Scientist: The target is a polyketide cyclase from Mycobacteriales, possibly just one domain of it. Its sequence is: MIEMEREVTTAVAPDRVFDYLSDFTTTEQWEPATVRTVRISGDGGVGTRYANTSRFAGRTSDLEYEVLGVTPGRSIQLRGHNDSLIAHDIITVTPCEGGSKVTYRIEFAFQGWLRWAEPILRIPVGSLMDNGVRGLQRELAKL

The starting design is a 72-residue minibinder: SLKKLAQLIRTIIRAGARIYELVVDYLRKEPKSEEDAHELEDAFIMKVANVLFEVVRAFFNYHQYVKREAQQ

This is the structural model for those sequences.
Amino acid sequence: MIEMEREVTTAVAPDRVFDYLSDFTTTEQWEPATVRTVRISGDGGVGTRYANTSRFAGRTSDLEYEVLGVTPGRSIQLRGHNDSLIAHDIITVTPCEGGSKVTYRIEFAFQGWLRWAEPILRIPVGSLMDNGVRGLQRELAKL
Amino acid sequence: SLKKLAQLIRTIIRAGARIYELVVDYLRKEPKSEEDAHELEDAFIMKVANVLFEVVRAFFNYHQYVKREAQQ
Repeated sequence: MIEMEREVTTAVAPDRVFDYLSDFTTTEQWEPATVRTVRISGDGGVGTRYANTSRFAGRTSDLEYEVLGVTPGRSIQLRGHNDSLIAHDIITVTPCEGGSKVTYRIEFAFQGWLRWAEPILRIPVGSLMDNGVRGLQRELAKL
Repeated sequence: SLKKLAQLIRTIIRAGARIYELVVDYLRKEPKSEEDAHELEDAFIMKVANVLFEVVRAFFNYHQYVKREAQQ
């Protein structure tokens, strides 16, 4: 399993940051790897489903995400899956001096032969996270 | 069984040659800025990672083949 976590700080108020990030379709705006993220059912609460298409390691992947938990104004957890990957995304927004701190945690469980490649897979996963942080900083500054 | 092992060895040799080409190509490039250097590095890393994925997949497939033969 690959576990990674990144933090982003912003001057934007925590409630506004959470409202933005709790809508997973915003990954189209801030995550450079995202080709498309569409809500297929739900209102953003637990059980909401999204169809995600992303570029990863030079390939295009489709995942279906489901919202597993919401702590309003604070955190949201999603589970994404396809035949090759089970992903958990945990987004936490914490008030801090001068604004907000966003903690974006991922837990990727690759399946089949890709489990043997996990040490190598940490490289493109790390790149995905770093590029995502830069994109998120940029988009949060526009709020 | 010898055919499957030979196929695995060929895959490893081809991967080594491909990585050598990728390293040479990367070292010949002269970035114009720090942003350009970052982009060139990312592209290089992804190409090398893809070659390594093919090798790992080949090892996994060979392991599964050997495992199935041992169970017959």

What is the site like?

Colleague: It is mostly helical. The target offers a hydrophobic stretch that includes Trp113, Trp116, Ile120, Leu121 and Pro124, followed by the polar Ser127, Asn131 and Arg134. Its Phe56, Ala57 and Arg59 lie alongside. The binder lays its second helix on this surface. All the structures and binding outcomes here are predictions, with no measurements behind them.

Scientist: I'm worried that D42S, in that second helix, might wreck binding. Should I be?

Colleague: No, it is predicted to enhance it greatly. The binder's Asp42 has no stable partner, whereas Ser42 hydrogen-bonds to the target's Ser127 and Asn131. The binder's His38 also comes to rest against target Arg134, and its Ile45 against target Ile123 and Pro124. A small, neutral hydroxyl probably lets the helix settle closer. This variant becomes the current lead.

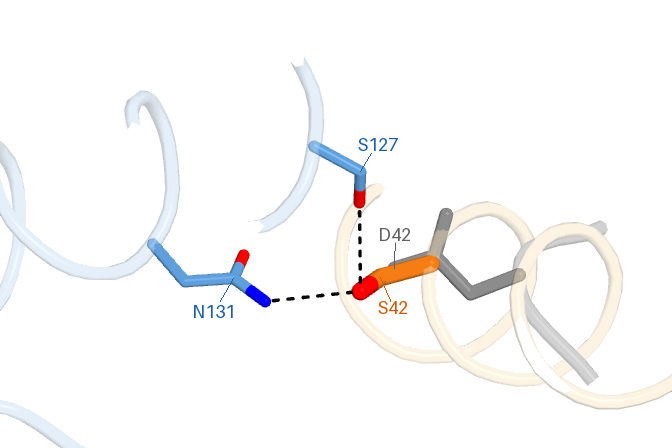
D42S beside target Ser127 and Asn131, with the old side chain gray, the new one orange and target residues blue. In every panel, a dashed line is a polar contact in that particular model; the discussion ignores those that don't recur across predictions.

Scientist: What is the expected outcome of adding F53Y to that lead?

Colleague: Probably diminished binding. The binder's Phe53 nestles among target Phe56, Ala57, Arg59, Trp113, Ala117 and Leu121. Tyrosine keeps only Arg59 and Trp113 and picks up Leu114, suggesting that its hydroxyl fits this largely nonpolar pocket poorly.

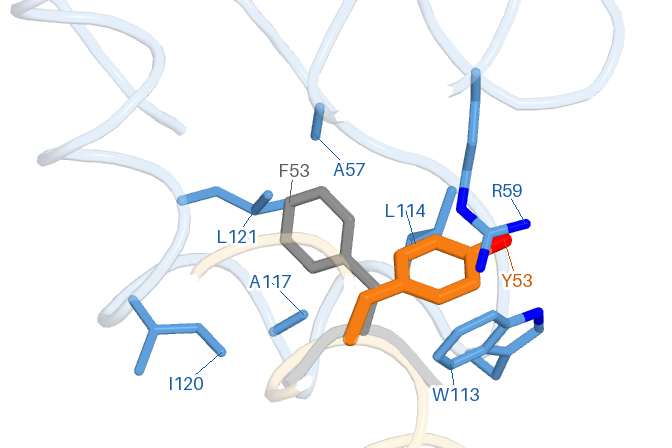
F53Y among target residues including Arg59, Trp113, Leu114 and Leu121.

Scientist: What's the effect of S42N?

Colleague: Negative, and strongly so in the prediction. Both hydrogen bonds to target Ser127 and Asn131 disappear, and the binder's Ile45 loses touch with target Ile123, Pro124 and Ser127. Asparagine can form hydrogen bonds too, so serine's size and geometry seem to matter as well as its polarity.

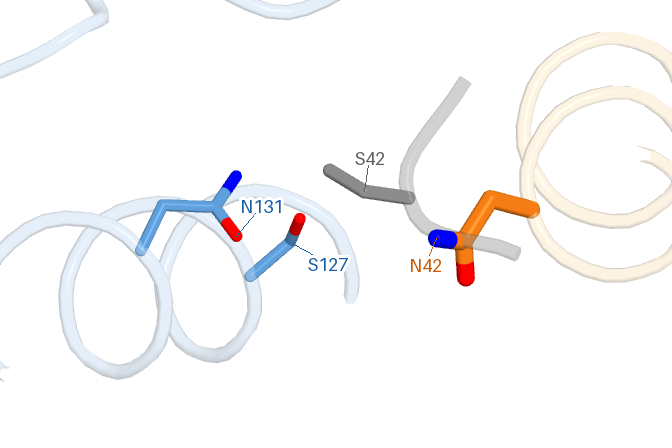
S42N next to target Ser127 and Asn131.

Scientist: Should I worry about M46E?

Colleague: Yes, binding is predicted to worsen. The binder's Met46 spans target Phe56 and Ala57 on one side and Pro124, Ser127 and Leu128 on the other. Glutamate reaches only target Ala57 and Gly58, hydrogen-bonding to the latter's backbone. The binder also loses its Ser42 hydrogen bonds and the contact from His38 to target Arg134. A flexible hydrophobic chain apparently bridges the two sides better than a charged one.

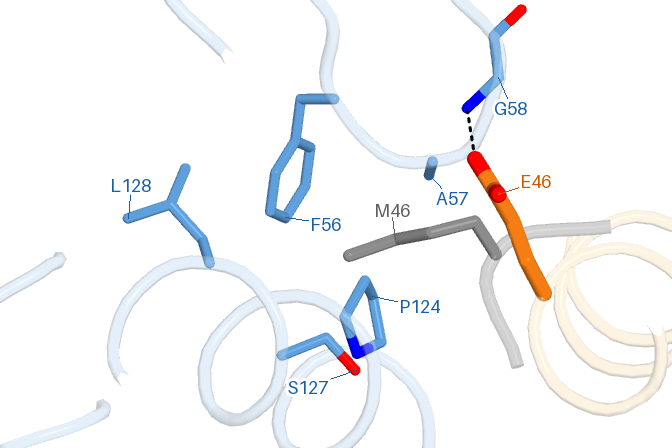
M46E with target Phe56, Ala57, Gly58, Pro124, Ser127 and Leu128.

Scientist: What should I expect from E35R?

Colleague: Probably much weaker binding. The binder's Glu35 only grazes target Arg134 and Arg138, and arginine there finds no lasting contact. The same interactions from binder His38 and Ser42 are lost again. Charges act at a distance, so placing a positive one near two arginines may push this end of the helix away.

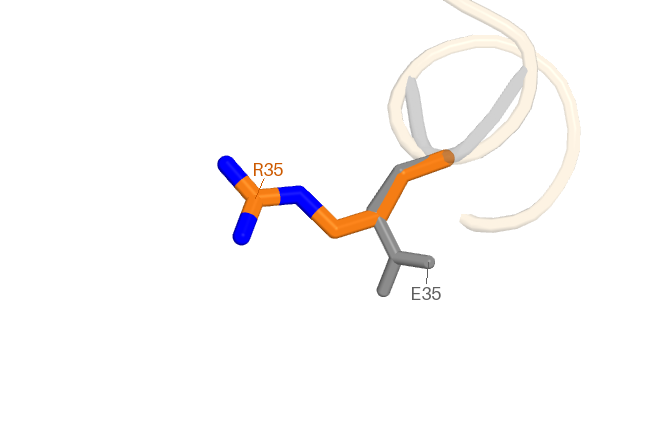
E35R, with the earlier binder superimposed on the new pose and no target residue near enough to draw.

Scientist: And the verdict on N50L?

Colleague: Negative, by a large predicted margin. The binder's Asn50 sits against target Ala57 and hydrogen-bonds to Arg59. Leucine's side chain cannot make that bond, which is a plausible cause. The variant has no reliable placement on the target, though, so its contacts can't confirm that.

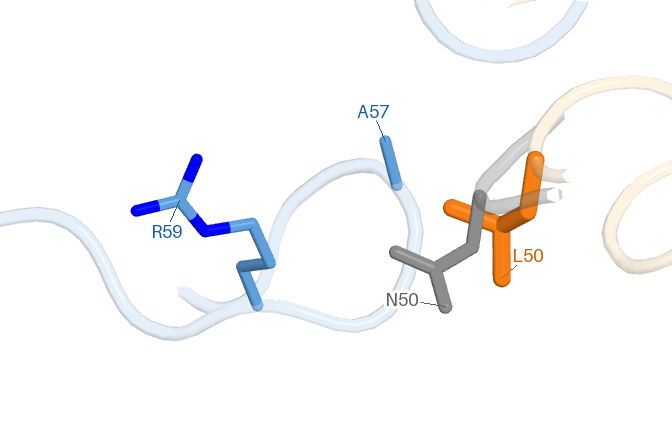
N50L near target Ala57 and Arg59.

Scientist: Is there reason to fear that R57E hurts binding?

Colleague: No, binding is expected to improve. The binder's Arg57 puts a positive charge close to the target's Arg59. Glutamate turns that likely repulsion into a salt bridge and still leans on target Trp113. The binder's Glu54 gives up its own bridge to Arg59, so relief of the repulsion may be the main benefit. The current lead now carries D42S+R57E.

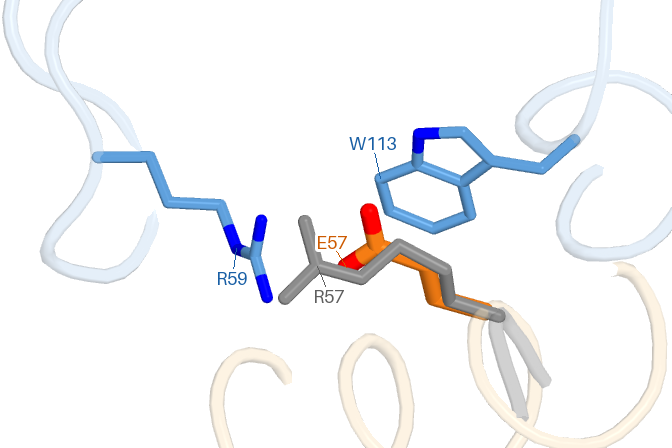
R57E alongside target Arg59 and Trp113.

Scientist: What binding outcome is likely for F53S?

Colleague: A steep predicted decline. In the current lead, Phe53 touches target Phe56, Ala57, Arg59, Trp113, Ala117, Ile120 and Leu121. With serine, no dependable binding arrangement emerges. Such a small polar side chain would presumably leave the pocket unfilled.

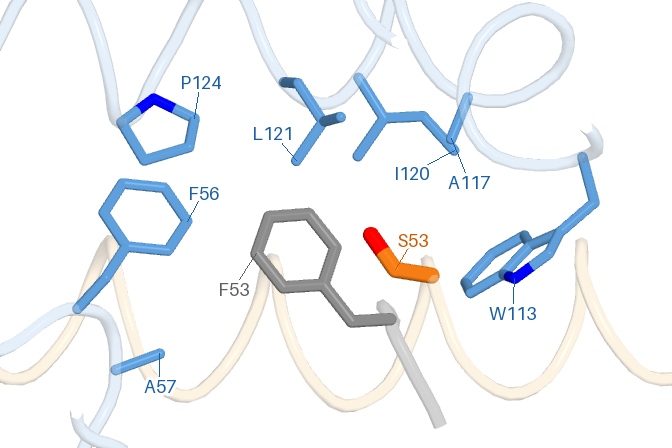
F53S amid target residues including Phe56, Trp113, Ile120 and Leu121.

Scientist: Briefly, what does F53H do?

Colleague: The computed effect is very negative. Histidine keeps a ring in place of the binder's Phe53, yet the variant's position on the target is again uncertain. The ring's polar nitrogens need partners, and I infer that the pocket cares more about hydrophobic surface than about aromaticity.

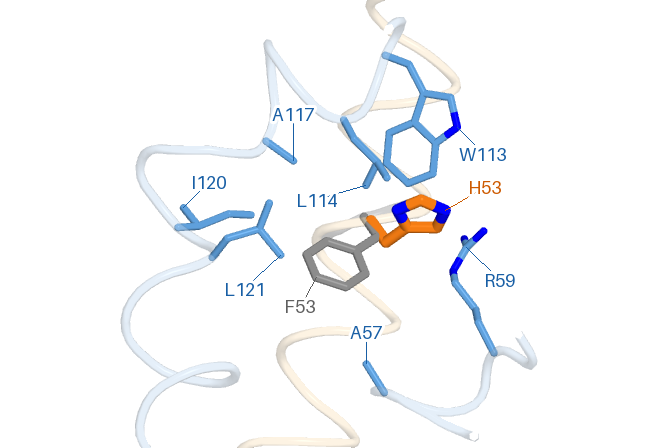
F53H overlaid on the earlier design's pose, with target residues including Arg59, Trp113 and Leu121.

Scientist: I'm concerned F53D could spoil binding. Should I be?

Colleague: Yes, it is predicted to be far worse, with no trustworthy pose from which to read contacts. Aspartate removes the phenyl ring's packing surface, and burying its charge near target Ile120 and Leu121 would probably mean a costly loss of surrounding water.

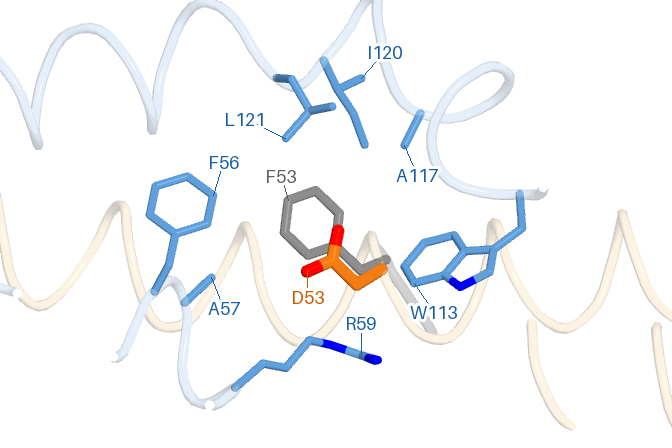
F53D placed on the earlier design's pose, near target Phe56, Arg59, Trp113 and Leu121.

Scientist: What is expected of the double swap S42L+F60M?

Colleague: Probably reduced binding. The binder's Leu42 touches target Pro32, Ser127 and Asn131 but lacks serine's hydrogen bonds. Its Met60 reaches only target Trp113, where Phe60 also covers Gly112 and Trp116. Binder Phe53 gains a contact with target Leu114, while binder His38, Ile45 and Met46 each lose a partner. Either swap could be responsible, since they come together.

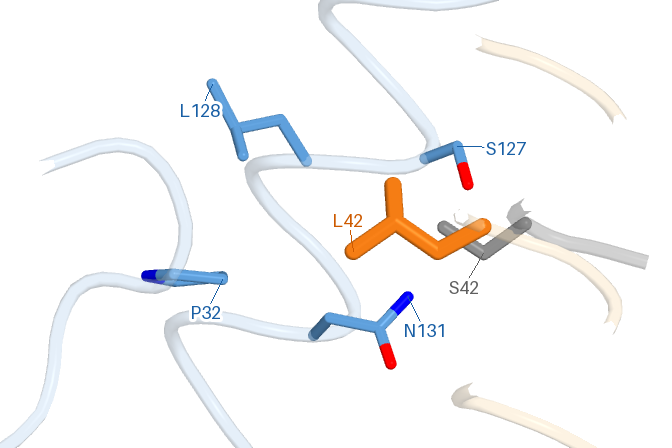
S42L with target Pro32, Ser127, Leu128 and Asn131.

Scientist: How would you sum up E57V+F60W?

Colleague: Negative, heavily so as modelled. Valine cannot keep the salt bridge from binder Glu57 to target Arg59, and tryptophan adds bulk where binder Phe60 meets target Gly112, Trp113 and Trp116. The complex is too uncertain to inspect, and the two effects can't be separated.

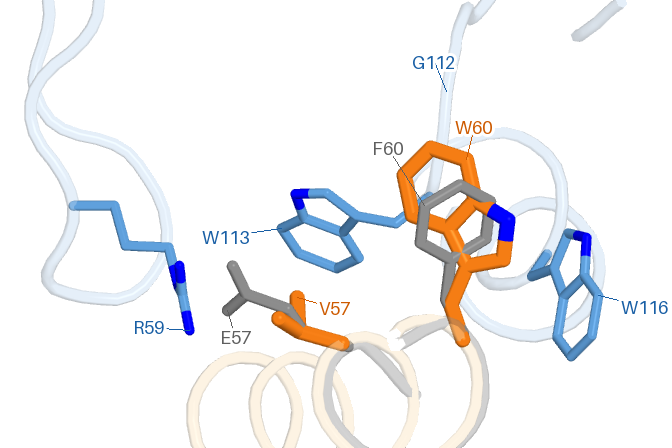
E57V+F60W superimposed on the earlier design's pose, with target Arg59, Gly112, Trp113 and Trp116.

Scientist: Need I worry about H63Y?

Colleague: No, predicted binding stays about the same. Either ring at binder position 63 rests on target Trp116, and tyrosine finds no additional partner. The current lead keeps histidine.

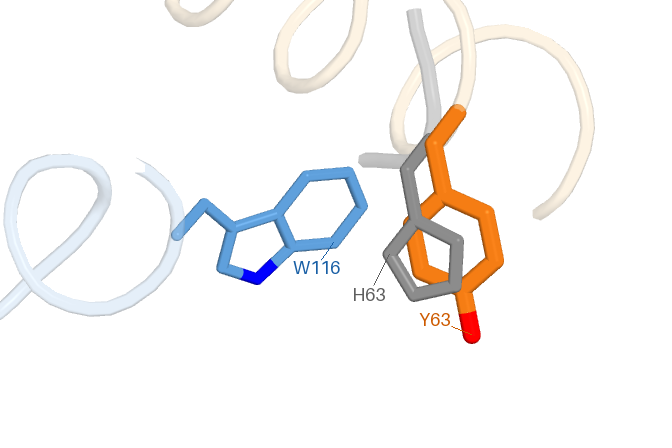
H63Y beside target Trp116.

Scientist: What's the expected result of F53L+E54T?

Colleague: Probably improved binding. The binder's Leu53 retains target Arg59, Trp113 and Leu121, a narrower set of neighbours than phenylalanine has. Its Thr54 hydrogen-bonds to Arg59, which Glu54 only brushes, and the backbone of binder Asn50 gains a bond to the same arginine. Meanwhile, binder Glu57 loses its salt bridge, and Phe60 its contact with target Gly112. The new hydrogen bonds may outweigh those losses, but neither swap can be credited alone. Both join the current lead.

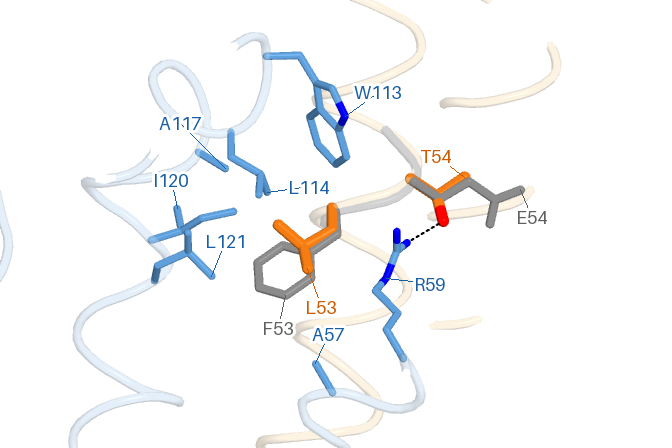
F53L+E54T among target residues including Ala57, Arg59, Trp113 and Leu121.

Scientist: How does F60Y affect binding?

Colleague: Neutral, according to the prediction. Tyrosine at binder position 60 lies against target Trp113 and Trp116 just as phenylalanine does. The hydroxyl seems tolerated without adding anything, so Phe60 stays.

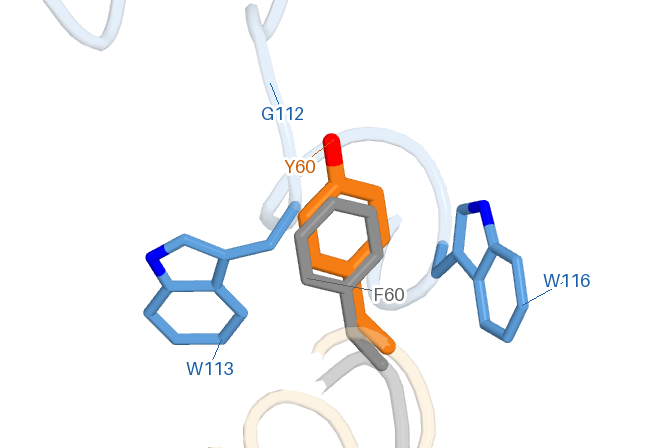
F60Y with target Gly112, Trp113 and Trp116.

Scientist: Could E57Y damage binding?

Colleague: It seems to leave predicted binding alone. Both side chains at binder position 57 contact target Trp113, and in this lead the glutamate has no salt bridge to lose. A bridge appears between binder Glu35 and target Arg138, without a clear overall gain. The swap isn't carried forward.

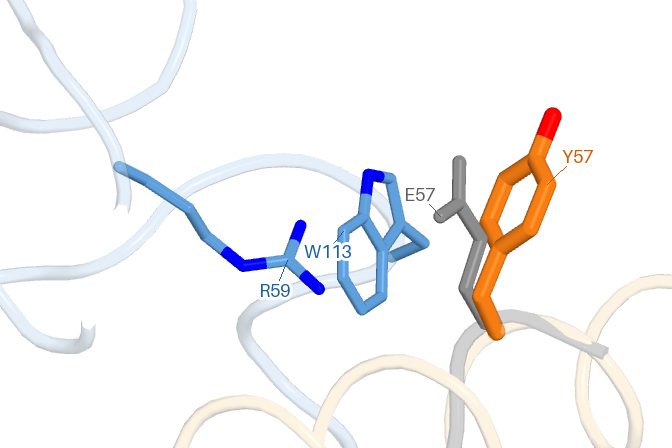
E57Y near target Arg59 and Trp113.

Scientist: What outcome do you expect for G16A?

Colleague: Probably unchanged binding. This position is in the binder's first helix, and neither residue makes sustained contact with the target. Alanine generally suits helices better than glycine, but no benefit shows here, and the lead keeps glycine.

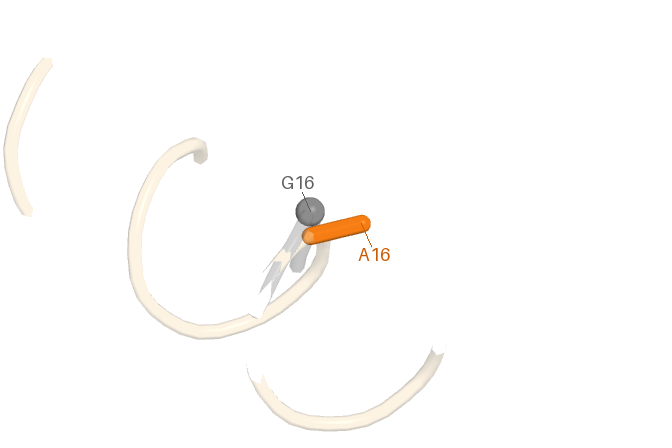
G16A, with no target residue close enough to be shown.

Scientist: What's the short answer on L53W?

Colleague: Negative, with a large predicted drop. Tryptophan keeps leucine's target partners, Arg59, Trp113 and Leu121, and adds Phe56, Ala57 and Leu114. However, the backbone of binder Asn50 loses its hydrogen bond to Arg59. The bulky ring may crowd the pocket and disturb that arginine, so touching more residues need not mean fitting better.

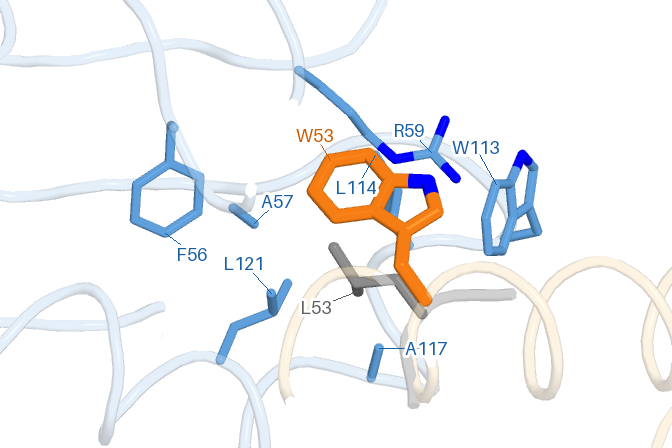
L53W among target residues including Phe56, Arg59, Trp113 and Leu114.

Scientist: Should I be uneasy about F60I?

Colleague: Yes, binding is expected to weaken. Isoleucine still touches target Trp113 and Trp116, but binder Val56 loses target Trp116 and Ala117, and binder His63 also parts from Trp116. A short, branched side chain may support the surrounding packing less well than a flat ring.

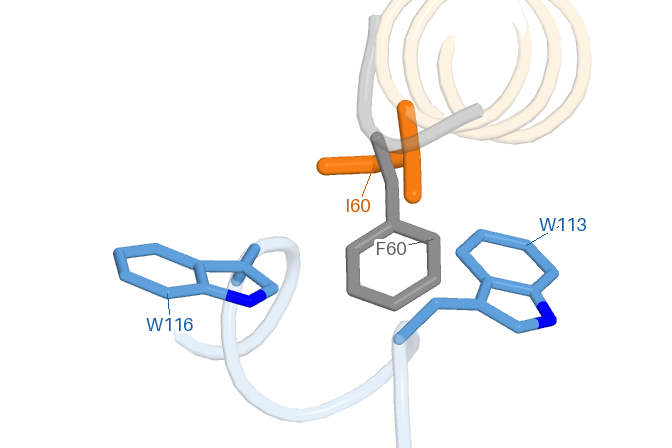
F60I next to target Trp113 and Trp116.

Scientist: Which design comes out best overall?

Colleague: The one carrying D42S+F53L+E54T+R57E. It is predicted to bind far better than the start, and its interface is modelled with confidence. Its sequence is: SLKKLAQLIRTIIRAGARIYELVVDYLRKEPKSEEDAHELESAFIMKVANVLLTVVEAFFNYHQYVKREAQQ

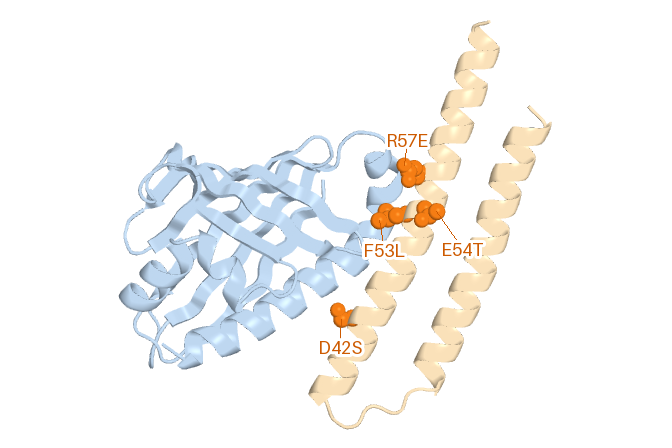
The whole final complex, with the target pale blue, the binder pale orange and the side chains that differ from the start as orange spheres.

Scientist: So what does this target want from a binder?

Colleague: The predictions favor a helix whose chemistry follows the surface beneath it. At the polar end, they favor a small serine at binder position 42, bonding to target Ser127 and Asn131, while binder His38 engages target Asn131 and Arg134. Aspartate or asparagine at 42 fares much worse, as does arginine at 35, where the lead's glutamate lies near the target's arginines.

In the middle, they favor hydrophobic packing from binder Ile45, Met46, Ala49 and Leu52 along the target helix around Pro124, with methionine preferred to glutamate at 46. Binder position 53 suits a moderately sized hydrophobic side chain: phenylalanine, or leucine alongside Thr54. Polar, charged or oversized replacements there are all disfavored. Around target Arg59, the preference is for hydrogen-bond partners such as binder Asn50 and Thr54, and for keeping positive charge off position 57.

At the far end, target Trp113 and Trp116 are covered by binder Val56, Phe59, Phe60 and His63. There the predictions accept histidine or tyrosine at 63, and favor a flat phenylalanine or tyrosine ring at 60 over a branched isoleucine.